# Variants of a minibinder against a Microbacteriaceae HAD hydrolase

The binder covered an exposed strand edge and the neighboring helices near the C-terminus of its target, a HAD superfamily hydrolase from Microbacteriaceae. This surface offered backbone hydrogen bonds, nonpolar patches and several arginines.

Target sequence: MARAVLLDFFNTLAVRSSKGLWIDAALRQIGSGDEVAREALTARLSQVWLVARSLFPAENWDLHPAKHRSTFIAAISHDGVATPALAEALYDVMPDQVEMNRGAEDFVRAIHDQGKKLAIVSNTALDVRPILQRWGLESLFDAVVLSYEVGCVKPDPAIFRVAARELGVEAPDCVMIGDTPVDDTGAVAVGMQSVIAQPEQMWRAFELVLGGSRR

Starting minibinder, 64 residues: MSEEERLLAEARRIFEEAYRLGKGVTGFEADDETVKVQTENAAFVFARTDLEDVRRFFLMLRDR

Predicted structure:
Amino acid sequence: MARAVLLDFFNTLAVRSSKGLWIDAALRQIGSGDEVAREALTARLSQVWLVARSLFPAENWDLHPAKHRSTFIAAISHDGVATPALAEALYDVMPDQVEMNRGAEDFVRAIHDQGKKLAIVSNTALDVRPILQRWGLESLFDAVVLSYEVGCVKPDPAIFRVAARELGVEAPDCVMIGDTPVDDTGAVAVGMQSVIAQPEQMWRAFELVLGGSRR
Amino acid sequence: MSEEERLLAEARRIFEEAYRLGKGVTGFEADDETVKVQTENAAFVFARTDLEDVRRFFLMLRDR
Repeated sequence: MARAVLLDFFNTLAVRSSKGLWIDAALRQIGSGDEVAREALTARLSQVWLVARSLFPAENWDLHPAKHRSTFIAAISHDGVATPALAEALYDVMPDQVEMNRGAEDFVRAIHDQGKKLAIVSNTALDVRPILQRWGLESLFDAVVLSYEVGCVKPDPAIFRVAARELGVEAPDCVMIGDTPVDDTGAVAVGMQSVIAQPEQMWRAFELVLGGSRR
Repeated sequence: MSEEERLLAEARRIFEEAYRLGKGVTGFEADDETVKVQTENAAFVFARTDLEDVRRFFLMLRDR
């Protein structure tokens, strides 16, 4: 019986806002005119980390905030899709371009109300605590484990052991919920359970973990 | 037979093959909205509209 829930952040608790709104926010920040190919930029934003991996095959940018930033800017501006200034603005406004996923707030509050432990476990170089604070959810998490702070990424067993240790629970009492099978089933290697769903179906994964019923 | 029904039947057939081959699958459940696939220590939740993803998932497990 799970006593603790580990949650991925991006594409699990949170989803990205519209790319059109993201582009608009970046353009407002730099006061720029209309030299932006919106379709190409929207496509690049959708594939930014795939492009980044192609450009930097061995880089672990989720461990290094400065590299995360420079890698994003390089990927967005690659082939002149955006100017470096626009790419910088897109990065700077990026933390504001998230929304809570369907069912995420209710799930977090329900787990907390059951007296279970909650942690974020995320491969990221962005501090997500300000986002959690803005949503009024930060105090409900007993731990926030971010790869750049702990020096390892999912599926490395070490990041899951850090989370269990910070929660004061044994691995078999934990369930990891996320959207990335190769990363988030890494929890199984340390004796945790894992629930995987696409972002659009994550509310069903939340129901499953709560002991949810069919509707 | 609808395409959804055909894809569900195919996904169940591949699940049964993976189960018979000892690939670690332990459950396949469908309701009117989702398909849930279980292994010993993990669960995977798919929409009924994503049955190609279910099929690919089972093929991946079979071929591991």

The binder's third strand paired with the target strand containing Ser194 and Ile196. Binder side chains also reached Thr185, Val188, Gln201 and Arg204 on the target's helices. All structures and changes in binding were computed, not measured. Each design made one replacement in the binder and was compared with the incumbent, the best design up to that point.

## 1. Ala42 to Tyr

Changing Ala42 to Tyr in the third strand was disfavored by the calculation. Alanine had rested against target Ser194, whereas the tyrosine design could not be placed reliably on the target. The ring probably needed more room than the paired strands allowed.

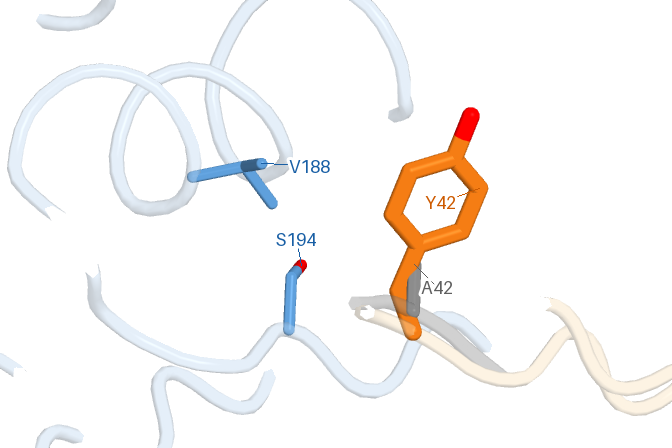
Ala42 to Tyr beside target Val188 and Ser194, with the old side chain gray, the new one orange and target residues blue. Dashes in these pictures mark polar contacts in a single prediction; only those that persist from model to model count as bonds in the text.

## 2. Gln38 to Phe

The calculation strongly favored Gln38 to Phe in the second strand, and this design became the incumbent. Neither side chain touched the target consistently in this comparison, so the contacts did not explain the gain. Phenylalanine suits strands and may have steadied the binder's sheet.

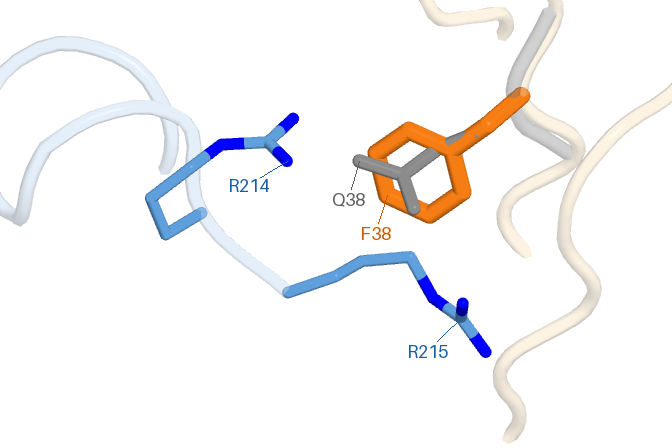
Gln38 to Phe, with target Arg214 and Arg215.

## 3. Val45 to Trp

Val45 to Trp, in the third strand, was strongly disfavored. The valine backbone had hydrogen-bonded to target Ile196, but with tryptophan no dependable binding arrangement emerged. The bulky indole may have kept the two strands apart.

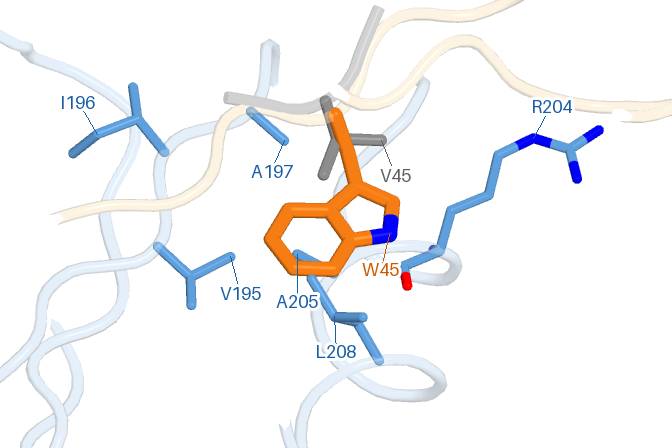
Val45 to Trp, overlaid on the incumbent's pose, with target Val195, Ile196, Ala197, Arg204, Ala205 and Leu208.

## 4. Ala43 to Asn

The calculation disfavored Ala43 to Asn in the same strand. Alanine had made backbone hydrogen bonds with target Ser194 and Ile196. Asparagine kept only the link to Ile196, and the binder sat differently, suggesting that a larger, polar side chain disturbed the pairing.

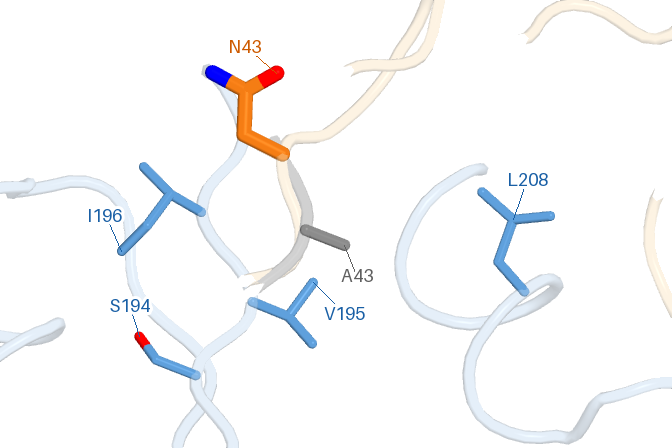
Ala43 to Asn near target Ser194, Val195, Ile196 and Leu208.

## 5. Phe44 to Asp

The third-strand replacement Phe44 to Asp was heavily disfavored. The ring had lain against target Thr185 and Ile196, and without it the binder's placement became uncertain. A short, charged side chain was presumably a poor cover for this largely nonpolar patch.

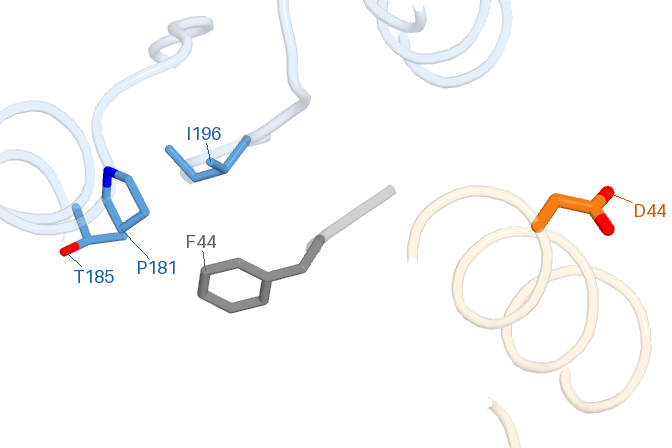
Phe44 to Asp, overlaid on the incumbent's pose, with target Pro181, Thr185 and Ile196.

## 6. Ala42 to Tyr

Ala42 to Tyr, now made alongside binder Phe38, was strongly disfavored by the calculation. Alanine's contact with target Ser194 again gave way to an unreliable complex. The same direction in both backgrounds pointed to a local shortage of space.

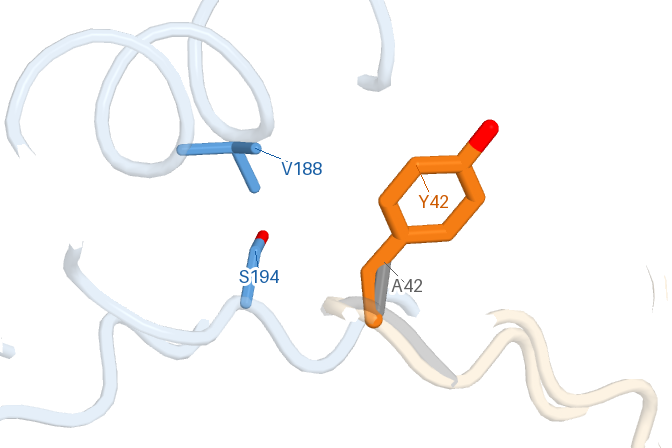
Ala42 to Tyr, with target Val188 and Ser194.

## 7. Ala47 to Leu

Farther along the third strand, Ala47 to Leu was disfavored. Both residues leaned on target Gln201, and binder Val45 gained a contact with target Ala197. The contacts gave no clear reason for the setback, although leucine may have had little to gain beside a polar glutamine.

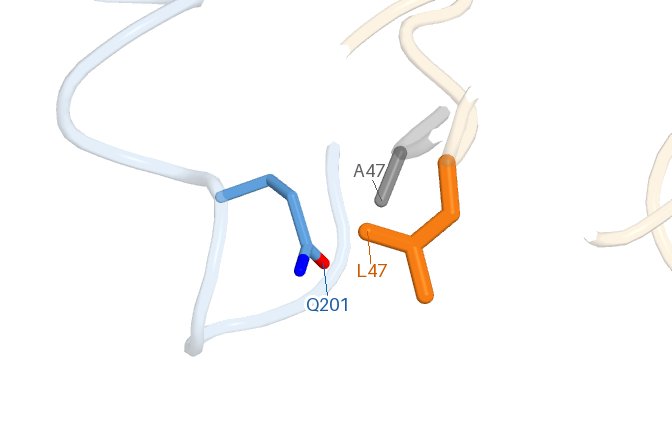
Ala47 to Leu beside target Gln201.

## 8. Asn41 to Leu

Asn41 to Leu, in the loop before the third strand, was strongly disfavored. Asparagine had touched target Val188 and formed a backbone hydrogen bond with target Ser194; the leucine design found no convincing position. Asparagine readily adopts turn conformations that are costly for leucine, so it may have shaped the entry into the strand.

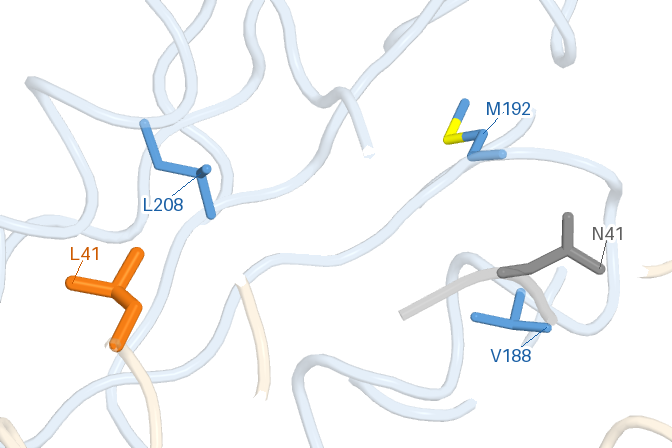
Asn41 to Leu, overlaid on the incumbent's pose, with target Val188, Met192 and Leu208.

## 9. Gly27 to Asp

The calculation was essentially indifferent to Gly27 to Asp in the first strand, and the incumbent stayed. Glycine had no lasting target contact, while aspartate formed a salt bridge with target Arg215. That arginine ends the chain, where mobility and exposure to water may have made the pairing worth little.

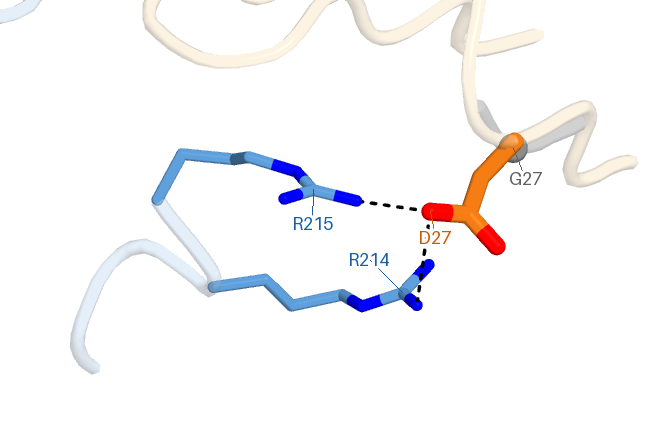
Gly27 to Asp, with target Arg214 and Arg215.

## 10. Thr34 to Asp

Thr34 to Asp, in the second strand, was favored and joined Phe38 in the incumbent. Aspartate preserved threonine's contact with target Arg204 and added a salt bridge to it. Binder Asp31 also paired with that arginine, while binder Glu33 lost its bridge and gained contact with target Trp203. The rearranged acidic cluster apparently outweighed any repulsion from binder Lys36, now close to the same arginine.

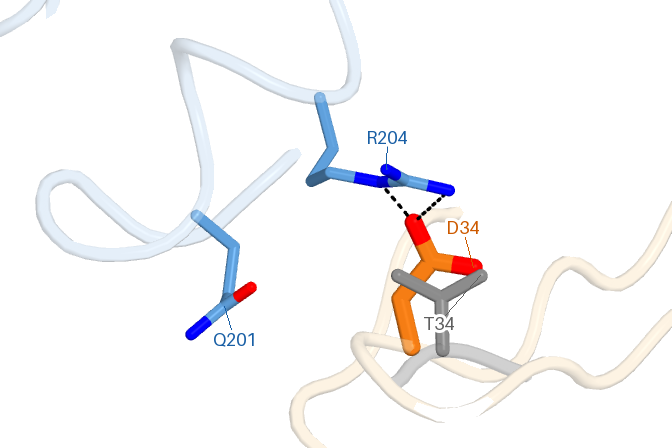
Thr34 to Asp beside target Gln201 and Arg204.

## 11. Glu40 to Lys

The loop replacement Glu40 to Lys was about neutral and was not kept. Either residue only grazed target Gln193, which may be why reversing the charge mattered little. Binder Phe38 lost a contact that it had by then made with target Leu208, at no evident cost.

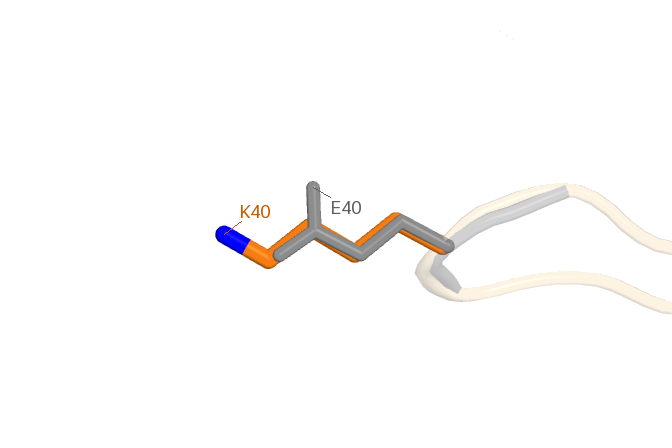
Glu40 to Lys, with no target residue near enough to draw.

## 12. Lys36 to Thr

The calculation disfavored Lys36 to Thr in the second strand. The replacement removed a positive charge near target Arg204, but threonine scarcely reached target Leu208, on which lysine had rested. Binder Glu33 lost contact with Arg204, and binder Val45 exchanged target Ala205 for that arginine. The packing of lysine's long hydrocarbon stem seemed worth more than relief from repulsion.

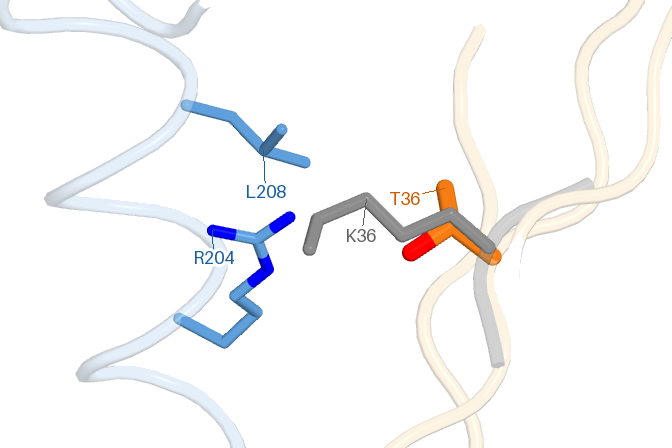
Lys36 to Thr, with target Arg204 and Leu208.

## 13. Phe44 to Asn

Phe44 to Asn was strongly disfavored. With the ring gone from target Thr185 and Ile196, the binder had no well-defined placement. Because neutral asparagine fared like aspartate, loss of nonpolar bulk was a likelier cause than charge alone.

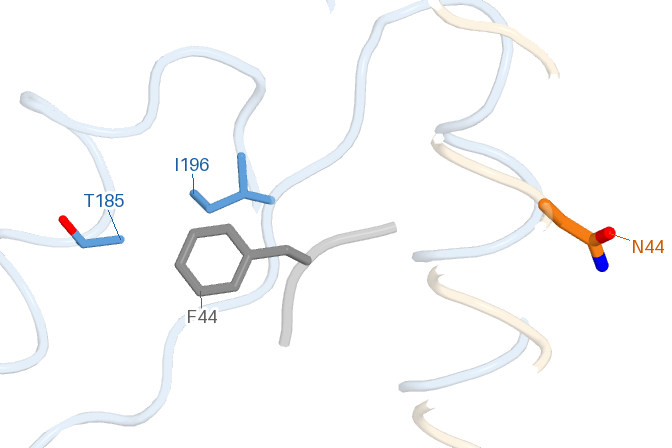
Phe44 to Asn, overlaid on the incumbent's pose, with target Thr185 and Ile196.

## 14. Phe58 to Leu

In the binder's second helix, Phe58 to Leu was favored by the calculation and was carried forward with Asp34 and Phe38. Neither residue made sustained contact with the target, leaving the gain unexplained by the interface. Leucine may have fitted better within the binder's own fold.

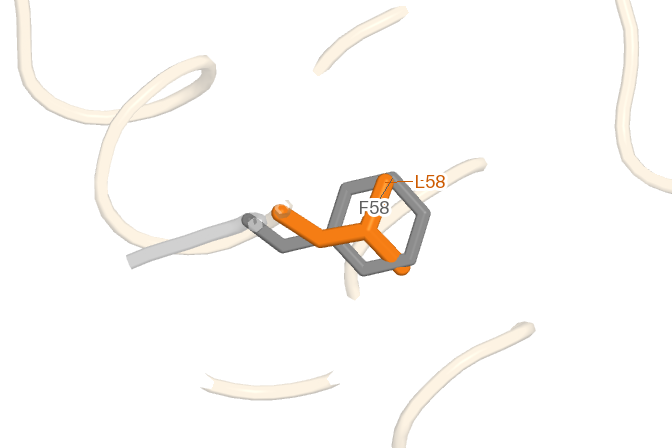
Phe58 to Leu, with no target residue close enough to appear.

## 15. Asp34 to Tyr

The calculation heavily disfavored Asp34 to Tyr. Tyrosine still lay against target Arg204 but could not form the salt bridge. Binder Asp31 lost its bridge too, binder Glu33 left target Trp203, and binder Lys36 was no longer near the arginine. Threonine, aspartate and tyrosine all touched Arg204, so aspartate's advantage probably came from its charge.

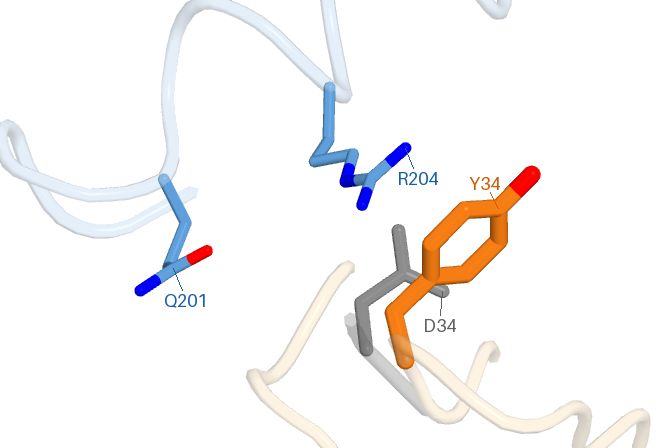
Asp34 to Tyr beside target Gln201 and Arg204.

## 16. Glu29 to Tyr

Glu29 to Tyr, in the first strand, was disfavored. Glutamate had only brushed target Arg214, whereas tyrosine settled against target Arg215. That contact may not have repaid the loss of a diffuse attraction to the target's positively charged tail.

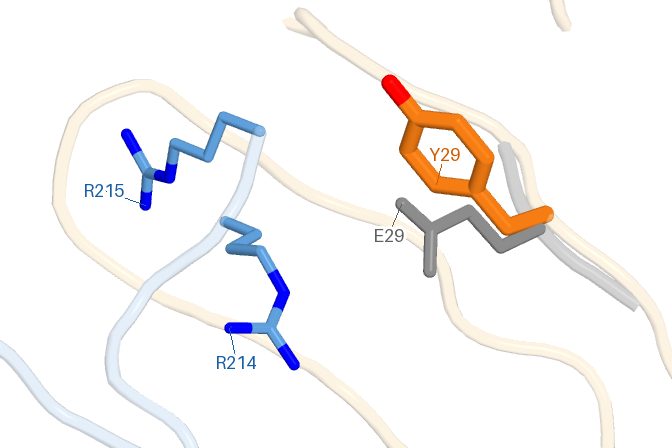
Glu29 to Tyr, with target Arg214 and Arg215.

## 17. Val45 to Phe

Val45 to Phe was disfavored by the calculation. Phenylalanine kept the backbone bond to target Ile196 and the contacts with target Ala197 and Ala205, adding target Val195, Arg204 and Leu208. However, binder Lys36 and Phe38 lost Leu208, and binder Ala43 lost Val195. The ring seemed to displace its neighbors, consistent with the crowding inferred for tryptophan.

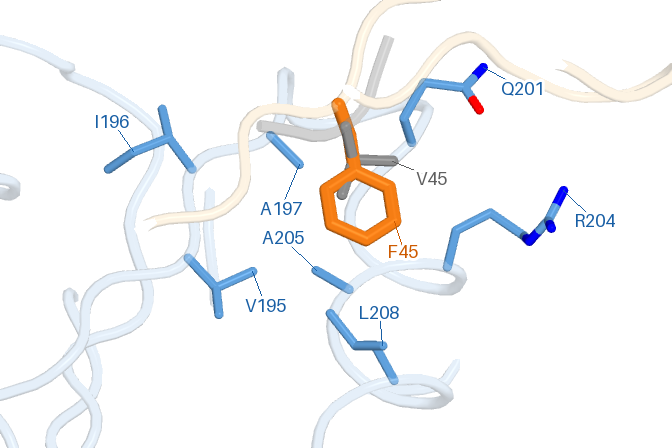
Val45 to Phe among target Val195, Ile196, Ala197, Gln201, Arg204, Ala205 and Leu208.

## The best design and what the target wants

The best design combined Gln38 to Phe, Thr34 to Asp and Phe58 to Leu. It was strongly favored over the start, and its interface was predicted with confidence.

Final sequence: MSEEERLLAEARRIFEEAYRLGKGVTGFEADDEDVKVFTENAAFVFARTDLEDVRRFLLMLRDR

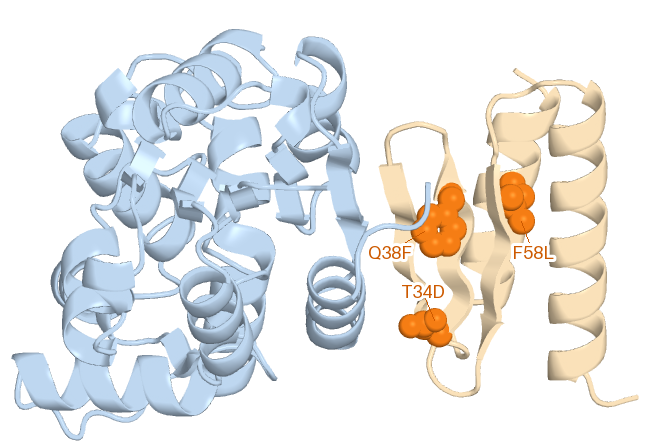
The whole final complex, with the target pale blue, the binder pale orange and side chains that differ from the start as orange spheres.

The predictions favored a binder whose backbone at positions 41, 43 and 45 paired with target Ser194 and Ile196. Along this stretch they preferred asparagine at 41, small alanines at 42, 43 and 47, and a compact valine at 45. A large nonpolar side chain at 44 covered target Thr185 and Ile196.

Beside the paired strands, they favored acidic residues at binder positions 31 and 34 around target Arg204, and a side chain at 36 long enough to reach target Leu208. Binder Phe38, which touched target Leu208 and Arg214 in the final model, and binder Leu58, which had no steady partner on the target, may have helped through the fold.

The changes to avoid, by these predictions, were added bulk at the third strand's small residues, leucine at 41, short polar residues at 44, and loss of the negative charge at 34. New contacts with the target's terminal arginine brought no predicted gain in binding.